Student: What stands out on this target, a septum formation family protein from Agromyces, is a tryptophan on a strand, lying close to a loop that carries two aspartates in a row. We start from an antibody Fv, heavy and light chains together. Here are the sequences, each chain numbered straight through from its first residue.
Target: MGTCFDVRKDQPKLSESIVPCDQRHDDEVYAVFDLDDTDYPGQTALQQTADEGCRARFADFIGIPYEESILELYSLWPTEKAWLDGDRRISCVVWYPDDAVVGSLAGAAY
Starting design: VH: QVQLVQSGAEVKKPGASVKVSCKASGYNFTYPSISWVRQAPGQGLEWMGWIDTEDGETSYNQKLQGRVTMTTDTSTSTAYMELRSLRSDDTAVYYCARENTRLFGVLDYWGQGTLVTVSS VL: DIVMTQSPDSLAVSLGERATINCKSSQSLRLNFGGNSDLTWYQQKPGQPPKLLIYWAYFRRSGVPDRFSGSGSGTDFTLTISSLQAEDVAVYYCQSEKNDRITFGQGTKLEIK

Structure prediction before any mutation:
């Protein structure tokens, strides 16, 4: 998606944490996709589906598979309340544990 | 390769102080913070406090009753933990650990541990 | 401060079988961050420092084998080892952070039956 952000204790919402990717940042959204399910699948199943989907999309963005990368990933998925309101969106986030990043990690291949 | 290498084992008498060092390498020392955790023999993990390696801000476990001081030396990428007024129940292995504050207190790399023995 | 309670205190599981370790917190660990909860799992093998396995209840650290998985949200969390290997003998700790303070569970000792 090309969205970058910093996670801060005093900024509990993602939208409040967005920073330009050409500045120092902690995190980058590298993929966004929607699930098809009508019924809420449960948090464990939802998390597993989100993780699998984000792992599968990592190489297309970074340039190497997640298992070969020094980068880390996590996913953002809807709460049950958000799901019942129609939210199906998974966001995939990449971050680097050893330093902040400047610039997008697209094609980083590390 | 991220490494946290701690100073060697110490034997102390009650009432003394101990200062354990933790030398970091393989990453930007000022980006993640350092936490200190101890483990008494046969016991679980007890968090002692953390230090922000960029600005020196600290937060300590109140149970240590103001007996702990944590500092850093950014020129040597080294963190220090000093525990004063030692008691026999301070006998433990003392660990430094890299704290990823963006993940809210996740300790992703740990030092090898430093055994501090406090005996009469 | 948060109280983290693990169960059981110890368990023995046969090689290749499933091991399940529970962690309960006295307060919700839910983040305002896409359904995530601030619950971390560590493995401590005999004579070694702890090692990070899972952060935010679900996310395996790079290099952690797929047989380790986390689940749960809010106050109730589970670490599962789907097929126990000999090298998984360890004490497992859950952990969270709130108000700049870190709290560990008391640990769960896992042994081969």
């Amino acid at each position: 998606m090309g969205t970058c952000f910093d996670v801060r204790k005093d900024q509990p919402k993602l939208s409040e944490s967005i920073v330009p990717c050409d500045q120092r940042h902690d995190d980058e959204v590298y993929a966004v996709f929607d699930l098809d399910d009508t019924d809420y699948p449960g948090q464990t199943a939802l998390q597993q589906t989100a993780d699998e989907g984000c792992r599968a999309r990592f190489a297309d963005f970074i340039g190497i598979p997640y298992e070969e990368s020094i980068l880390e990933l996590y996913s953002l998925w809807p709460t049950e309340k958000a799901w019942l309101d129609g939210d199906r969106r998974i966001s995939c986030v990449v971050w680097y544990p050893d330093d902040a990043v400047v610039g997008s990690l697209a094609g980083a291949a590390y | 390769q991220v490494q946290l290498v701690q100073s060697g084992a110490e034997v102390k008498k009650p009432g003394a102080s101990v200062k354990v060092s933790c030398k970091a390498s393989g990453y930007n020392f000022t980006y993640p913070s350092i936490s200190w955790v101890r483990q008494a023999p046969g016991q679980g993990l007890e968090w002692m406090g953390w230090i922000d390696t960029e600005d020196g801000e600290t937060s300590y476990n109140q149970k240590l009753q103001g007996r702990v001081t944590m500092t850093t030396d950014t020129s040597t990428s080294t963190a220090y933990m000093e525990l004063r007024s030692l008691r026999s129940d301070d006998t433990a292995v003392y660990y430094c650990a890299r704290e990823n504050t963006r993940l809210f207190g996740v300790l992703d790399y740990w030092g090898q541990g430093t055994l501090v023995t406090v005996s009469s | 401060d948060i109280v983290m309670t693990q169960s059981p205190d110890s368990l023995a599981v046969s090689l290749g079988e499933r091991a399940t370790i529970n962690c309960k917190s006295s307060q919700s660990l839910r983040l305002n961050f896409g359904g995530n909860s601030d619950l971390t799992w560590y493995q401590q093998k005999p004579g070694q420092p702890p090692k990070l396995l899972i952060y935010w209840a679900y996310f395996r650290r790079s290099g952690v084998p797929d047989r380790f998985s986390g689940s749960g949200s809010g106050t109730d969390f589970t670490l599962t080892i789907s097929s126990l290997q000999a090298e998984d003998v360890a004490v497992y700790y859950c952990q969270s952070e709130k108000n700049d303070r870190i709290t560990f569970g008391q640990g769960t000792k896992l042994e081969i039956k």
That tryptophan is W95 and the aspartates are D98 and D99. What meets them?

Tutor: Mostly the heavy chain. Its R98 forms a salt bridge with D98, Y27, N28 and Y31 gather around the aspartates, and N100, R102 and L103 rest against W95. The light chain covers a second tryptophan, W77, and the strand beside it. The structures are modelled, and every verdict on binding here rests on computed interface scores, not laboratory data. Whether any of these designs really binds is unknown.

Student: Start with heavy Y31F. In the starting design, our first parent, Y31 hydrogen-bonds to target D26 and lies against D98, D99 and A100. The edit removes only a hydroxyl. How does the candidate fare?

Tutor: It is predicted to rank far lower, so the parent stays. The model gives no trustworthy placement for F31, so its new contacts can't be read. The likely reason is the lost hydroxyl: phenylalanine has no polar group to offer D26.

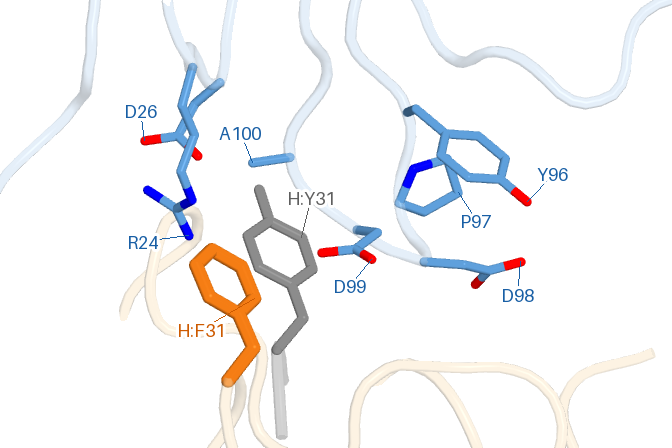
Heavy Y31F, with the old side chain in gray, the new one in orange and target residues in blue, including D26, D98 and D99. Only one of the repeated predictions is pictured each time, with dashes for its possible hydrogen bonds; only those that persist from model to model count as bonds in the text.

Student: Next, heavy N100Q, a single edit. N100 rests against target W95. Glutamine keeps the amide and adds one carbon. Does that matter?

Tutor: The prediction puts this candidate higher, and it becomes the parent. Q100 still covers W95, but it now also touches P97 and hydrogen-bonds to that residue's backbone. Elsewhere, heavy R102 gives up its contact with V7. The extra length probably lets the amide reach a partner that asparagine could not.

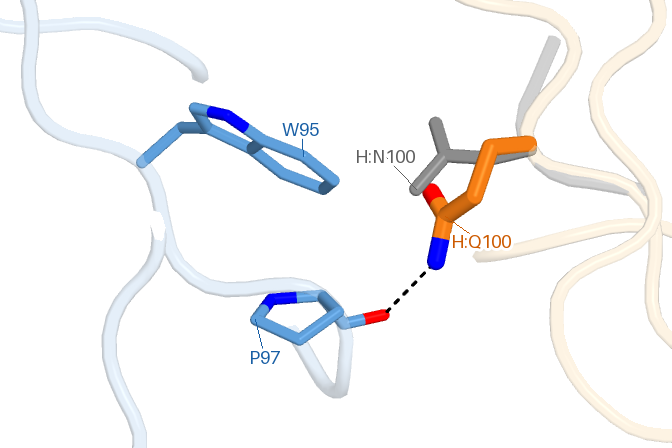
Heavy N100Q beside target residues W95 and P97.

Student: Now three edits at once: heavy R98V, heavy R102N and light R61P. R98 pairs with target D98. R102 pairs with D27 and lies against D26 and W95. Light R61 pairs with E72. What happens?

Tutor: This candidate is expected to rank far lower, and the parent keeps its place. None of the three new side chains has a reliable modelled position. All three edits remove a positive charge that faced an acid, which probably explains the drop, though the candidate can't say which loss costs most.

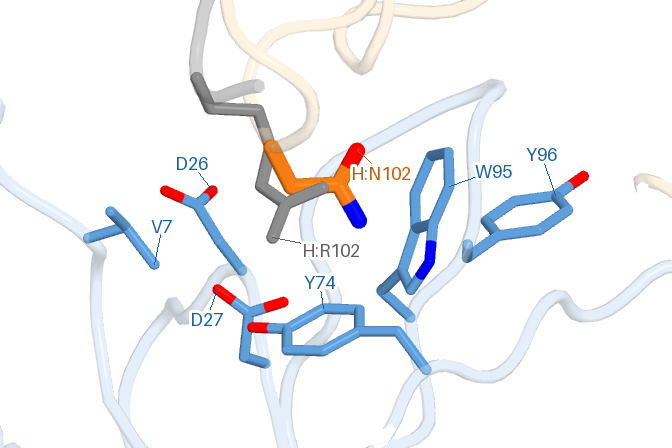
Heavy R102N laid onto the earlier design's pose, near target residues D26, D27 and W95.

Student: Then light N36H alone. N36 hydrogen-bonds to the backbone of target S75. Histidine can hydrogen-bond too, and it brings a ring. Is it a fair swap?

Tutor: By the computed ranking it sits lower, so N36 stays. H36 keeps the bond to S75 and adds contact with L76 and W77. Light S62 also gains a backbone hydrogen bond to E72, but neighbouring light G35 loses its backbone-to-backbone bond with W77. Perhaps the bulkier ring disturbs that neighbour; in any case, more contact at one residue does not guarantee a better interface.

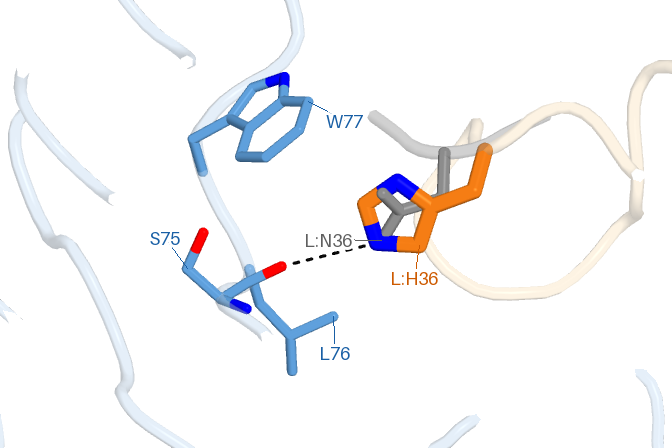
Light N36H beside target residues S75, L76 and W77.

Student: Another trio, all in the light chain: N32S, Y58F and R60N. N32 only grazes target Q11 and P12. Y58 lies against Q47 and W77. R60 sits near R55, two positive charges close together. Which way does it go?

Tutor: Lower, according to the predictions, and the parent is unchanged. F58 still touches Q47 but no longer W77, S32 makes only slight contact with P12 and K13, and N60 has no lasting contact. Further off, light F33 leaves V7 and light E97 loses its salt bridge with K9, while heavy R102 regains V7. The lost charge pair at K9 may be part of the cost, but the three edits can't be separated.

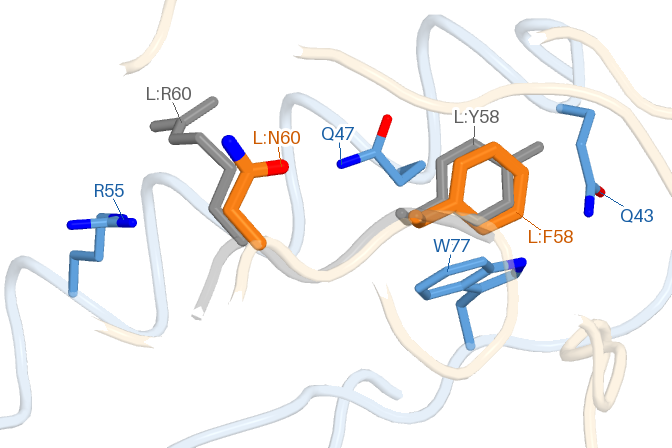
Light Y58F and R60N near target residues Q47, R55 and W77.

Student: The next candidate joins heavy R98V to light F59V and R60E. R98 holds its salt bridge with target D98, F59 covers Y74, S75 and W77, and R60 is still near R55. What do the predictions say?

Tutor: They rank it far lower, so nothing is carried forward. V98 finds no lasting partner, V59 reaches only Y74, and E60 just brushes Y66 and E72. Light Y55 loses its bond to the backbone of L73, and light F33 leaves V7. There are gains: heavy Y109 bonds to D98, light S62 bonds to E72, and light Y58 touches Q43. They seem not to compensate, plausibly because valine has no charge to offer D98 at one site and is smaller than phenylalanine at the other.

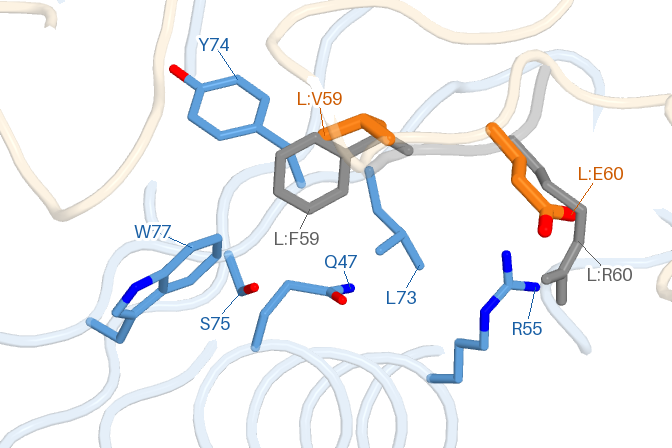
Light F59V and R60E near target residues R55, Y74, S75 and W77.

Student: Light N32H, Y58Q and E97D come together next. N32 has its slight contact with target Q11 and P12, Y58 its place against Q47 and W77, and E97 its salt bridge with K9. Aspartate keeps the charge, so does the bridge hold?

Tutor: It does not, and the candidate is modelled as ranking lower; the parent remains. D97 and H32 have no lasting contact, and Q58 keeps Q47 but not W77. Heavy F104 also leaves K9, and light F33 leaves V7. Aspartate's shorter side chain may simply fall short of K9, though that is one change among three.

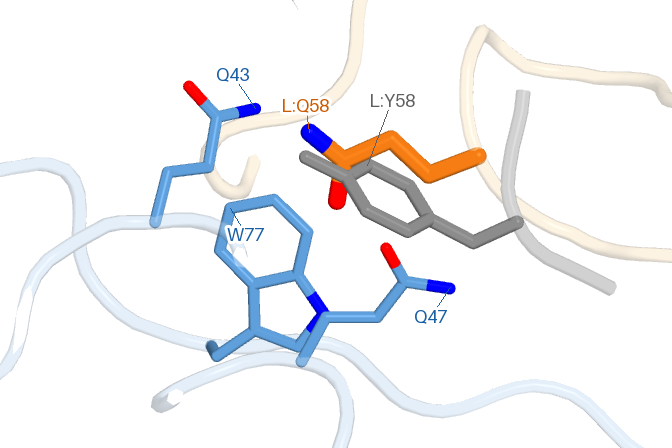
Light Y58Q near target residues Q43, Q47 and W77.

Student: Light G35D by itself, then. G35 has no side chain, and its backbone bonds to target Q43 and to the backbone of W77. What does an acid add?

Tutor: Contacts, but no predicted advantage: the candidate ranks about level with the parent, which is kept. The D35 side chain hydrogen-bonds to Q43 and lies against Q43, W77 and T79, and the backbone bond with W77 survives. Light Y58 also picks up a bond to Q43. The contacts don't explain why these additions bring no gain.

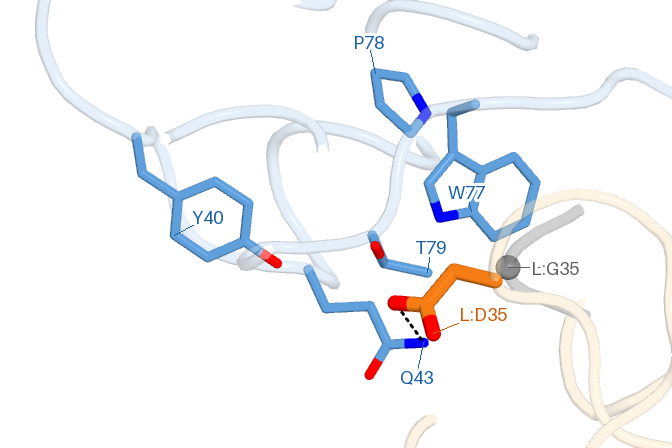
Light G35D near target residues Q43, W77 and T79.

Student: Heavy Y27H, heavy Y31W and light F33L arrive together. Y27 touches target D98. Y31 bonds to D26 and lies against D26, D98, D99 and A100. F33 covers V7 and L76. Can a larger ring serve at position 31?

Tutor: Not in this company: the candidate is predicted to rank far lower, and the parent stands. H27 and W31 both lose the target, and heavy N28 drops its bonds to D98 and D99. L33 touches only L14. Small gains by heavy R102 at D27 and light S62 at E72 don't offset this. Tryptophan lacks tyrosine's hydroxyl, which may be why D26 loses its partner, but the edits can't be told apart.

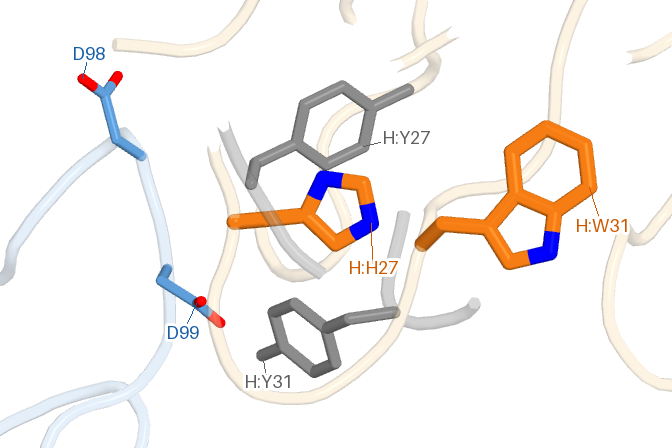
Heavy Y31W and Y27H beside target D98 and D99, with the old binder laid onto the new pose.

Student: Light Y58E is a single edit, with Y58 still against target Q47 and W77. What does a negative charge do there?

Tutor: The computed ranking falls far lower, and Y58 stays. E58 keeps Q47 but loses W77. Light G35 loses its backbone bond with W77 and light N36 its bond to S75, although heavy R102 gains contact with V7, D27 and Y74. A charged chain is probably a poor replacement for an aromatic ring against tryptophan.

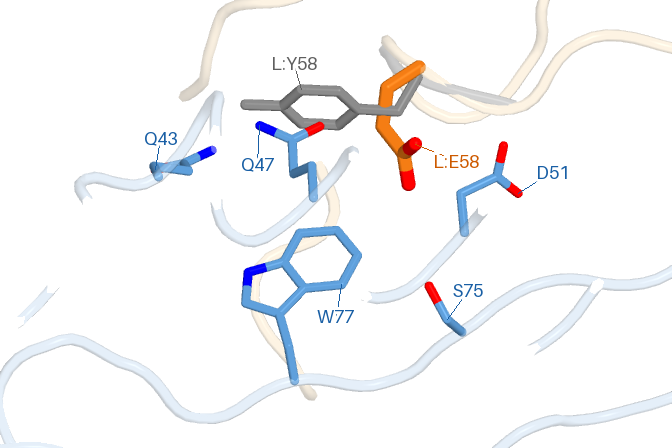
Light Y58E near target residues Q47, S75 and W77.

Student: Now light N32D, G35D and R61K together. N32 barely meets target Q11 and P12, G35 has its backbone bonds to Q43 and W77, and R61 pairs with E72. Where does this one land?

Tutor: Higher, by prediction, so all three edits join Q100 in the parent. D32 now lies against K13 and forms a backbone-to-backbone bond with L14. D35 keeps both backbone bonds and touches W77 and T79, while K61 preserves the pairing with E72. K9 changes partners: light E97 and heavy F104 let go, while heavy E57 forms a salt bridge and heavy W50 moves against it. Heavy R102 regains V7, and light F33 leaves L76. An acid near K13 is a plausible help, but G35D alone made no difference, and the other two were never tried alone.

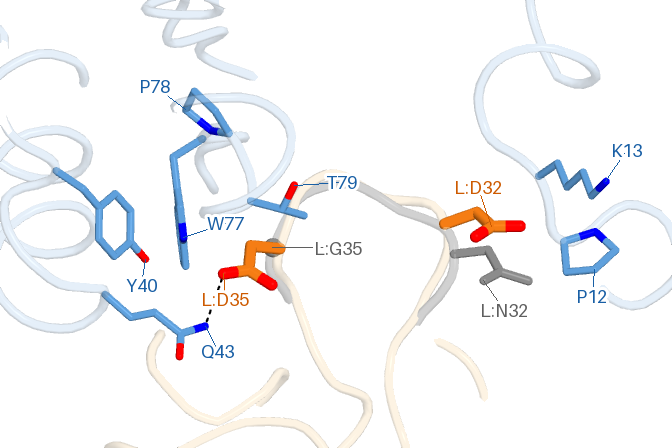
Light G35D and N32D near target residues K13, W77 and T79.

Student: Light D38S next. D38 has no lasting contact with the target. Does removing its charge register?

Tutor: Hardly: this candidate ranks about the same, and the parent is retained. S38 has no lasting contact either, which fits a residue away from the interface.

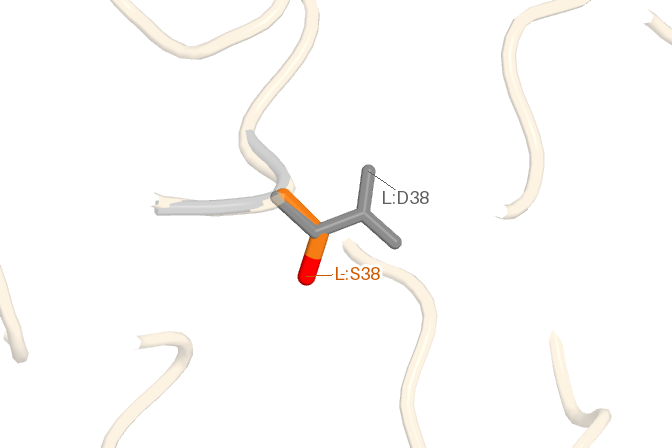
Light D38S, with no target residue close enough to be drawn.

Student: Three light-chain edits follow: D32N, F33E and Y55E. D32 lies against target K13 and bonds to the backbone of L14. F33 covers V7 and L14. Y55 bonds to the backbone of L73 and touches W95. What changes?

Tutor: The candidate is expected to rank lower, so the parent holds. N32 and E33 have no lasting contact, and E55 ends up near E72, acid beside acid. Light D35 loses its backbone bond with W77, heavy R102 leaves D26 and heavy F104 leaves V7. New touches by light F59 on L73 and S62 on Y66 don't make up for it. Repulsion at E72 may contribute, but the edits share the blame.

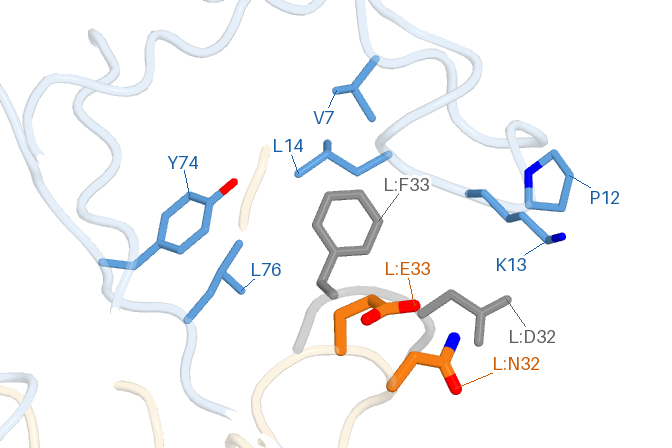
Light F33E and D32N near target residues V7, K13 and L14.

Student: And heavy R98L with light N36T and Y55F? R98 pairs with target D98, N36 bonds to the backbone of S75, and Y55 has the same contacts with L73 and W95.

Tutor: Far lower in the predicted ranking, and the parent is untouched. None of the new side chains can be placed with confidence. Each edit removes a polar or charged group that had a partner, which probably matters, but their shares are unknown.

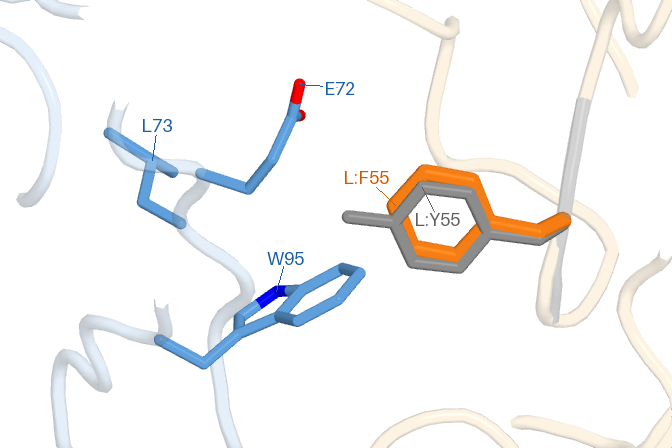
Light Y55F laid onto the earlier design's pose, near target residues E72, L73 and W95.

Student: So which design finishes best?

Tutor: The parent carrying heavy N100Q with light N32D, G35D and R61K. It is predicted to rank far higher than the start, with moderate confidence in its modelled interface.
Final design: VH: QVQLVQSGAEVKKPGASVKVSCKASGYNFTYPSISWVRQAPGQGLEWMGWIDTEDGETSYNQKLQGRVTMTTDTSTSTAYMELRSLRSDDTAVYYCAREQTRLFGVLDYWGQGTLVTVSS VL: DIVMTQSPDSLAVSLGERATINCKSSQSLRLDFGDNSDLTWYQQKPGQPPKLLIYWAYFRKSGVPDRFSGSGSGTDFTLTISSLQAEDVAVYYCQSEKNDRITFGQGTKLEIK

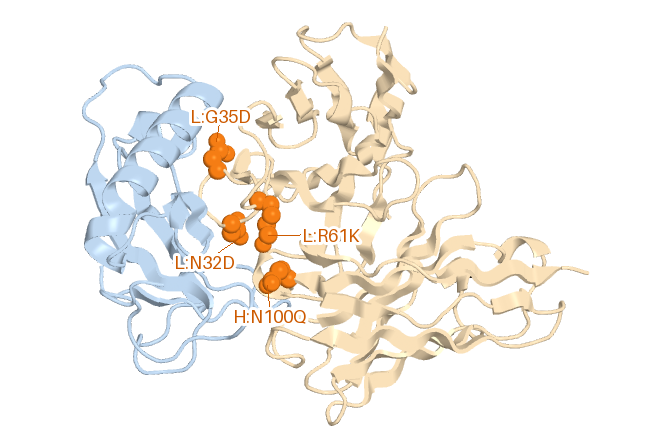
The whole final complex, with the target in pale blue, the binder in pale orange and the side chains that differ from the start as orange spheres.

Student: What does this target want from a binder?

Tutor: The predictions favor matching its charges and covering its tryptophans. At the acidic end, they favor a tyrosine at heavy 31: losing the hydroxyl alone is costly, and tryptophan also fails, though in company. Positive charge at heavy 98 and 102 looks valuable facing D98 and D27; every candidate without R98 ranks far lower, but always with other edits. At heavy 100, a glutamine long enough to reach P97 is favored over asparagine.

Around W77, keep tyrosine at light 58. Glutamate there is clearly disfavored on its own, while phenylalanine and glutamine lose W77 in mixed candidates that rank lower. Asparagine suits light 36 better than histidine. Large hydrophobic rings at light 33 and 59, and tyrosine at light 55, also look worth keeping, with less certainty because their edits were never isolated. Near K13, an acid at light 32 is promising but equally unisolated, and light 61 seems to need a positive charge for E72.

Avoid uncharged side chains opposite D98, an acid at light 55 beside E72, and the assumption that added contacts mean a better predicted rank.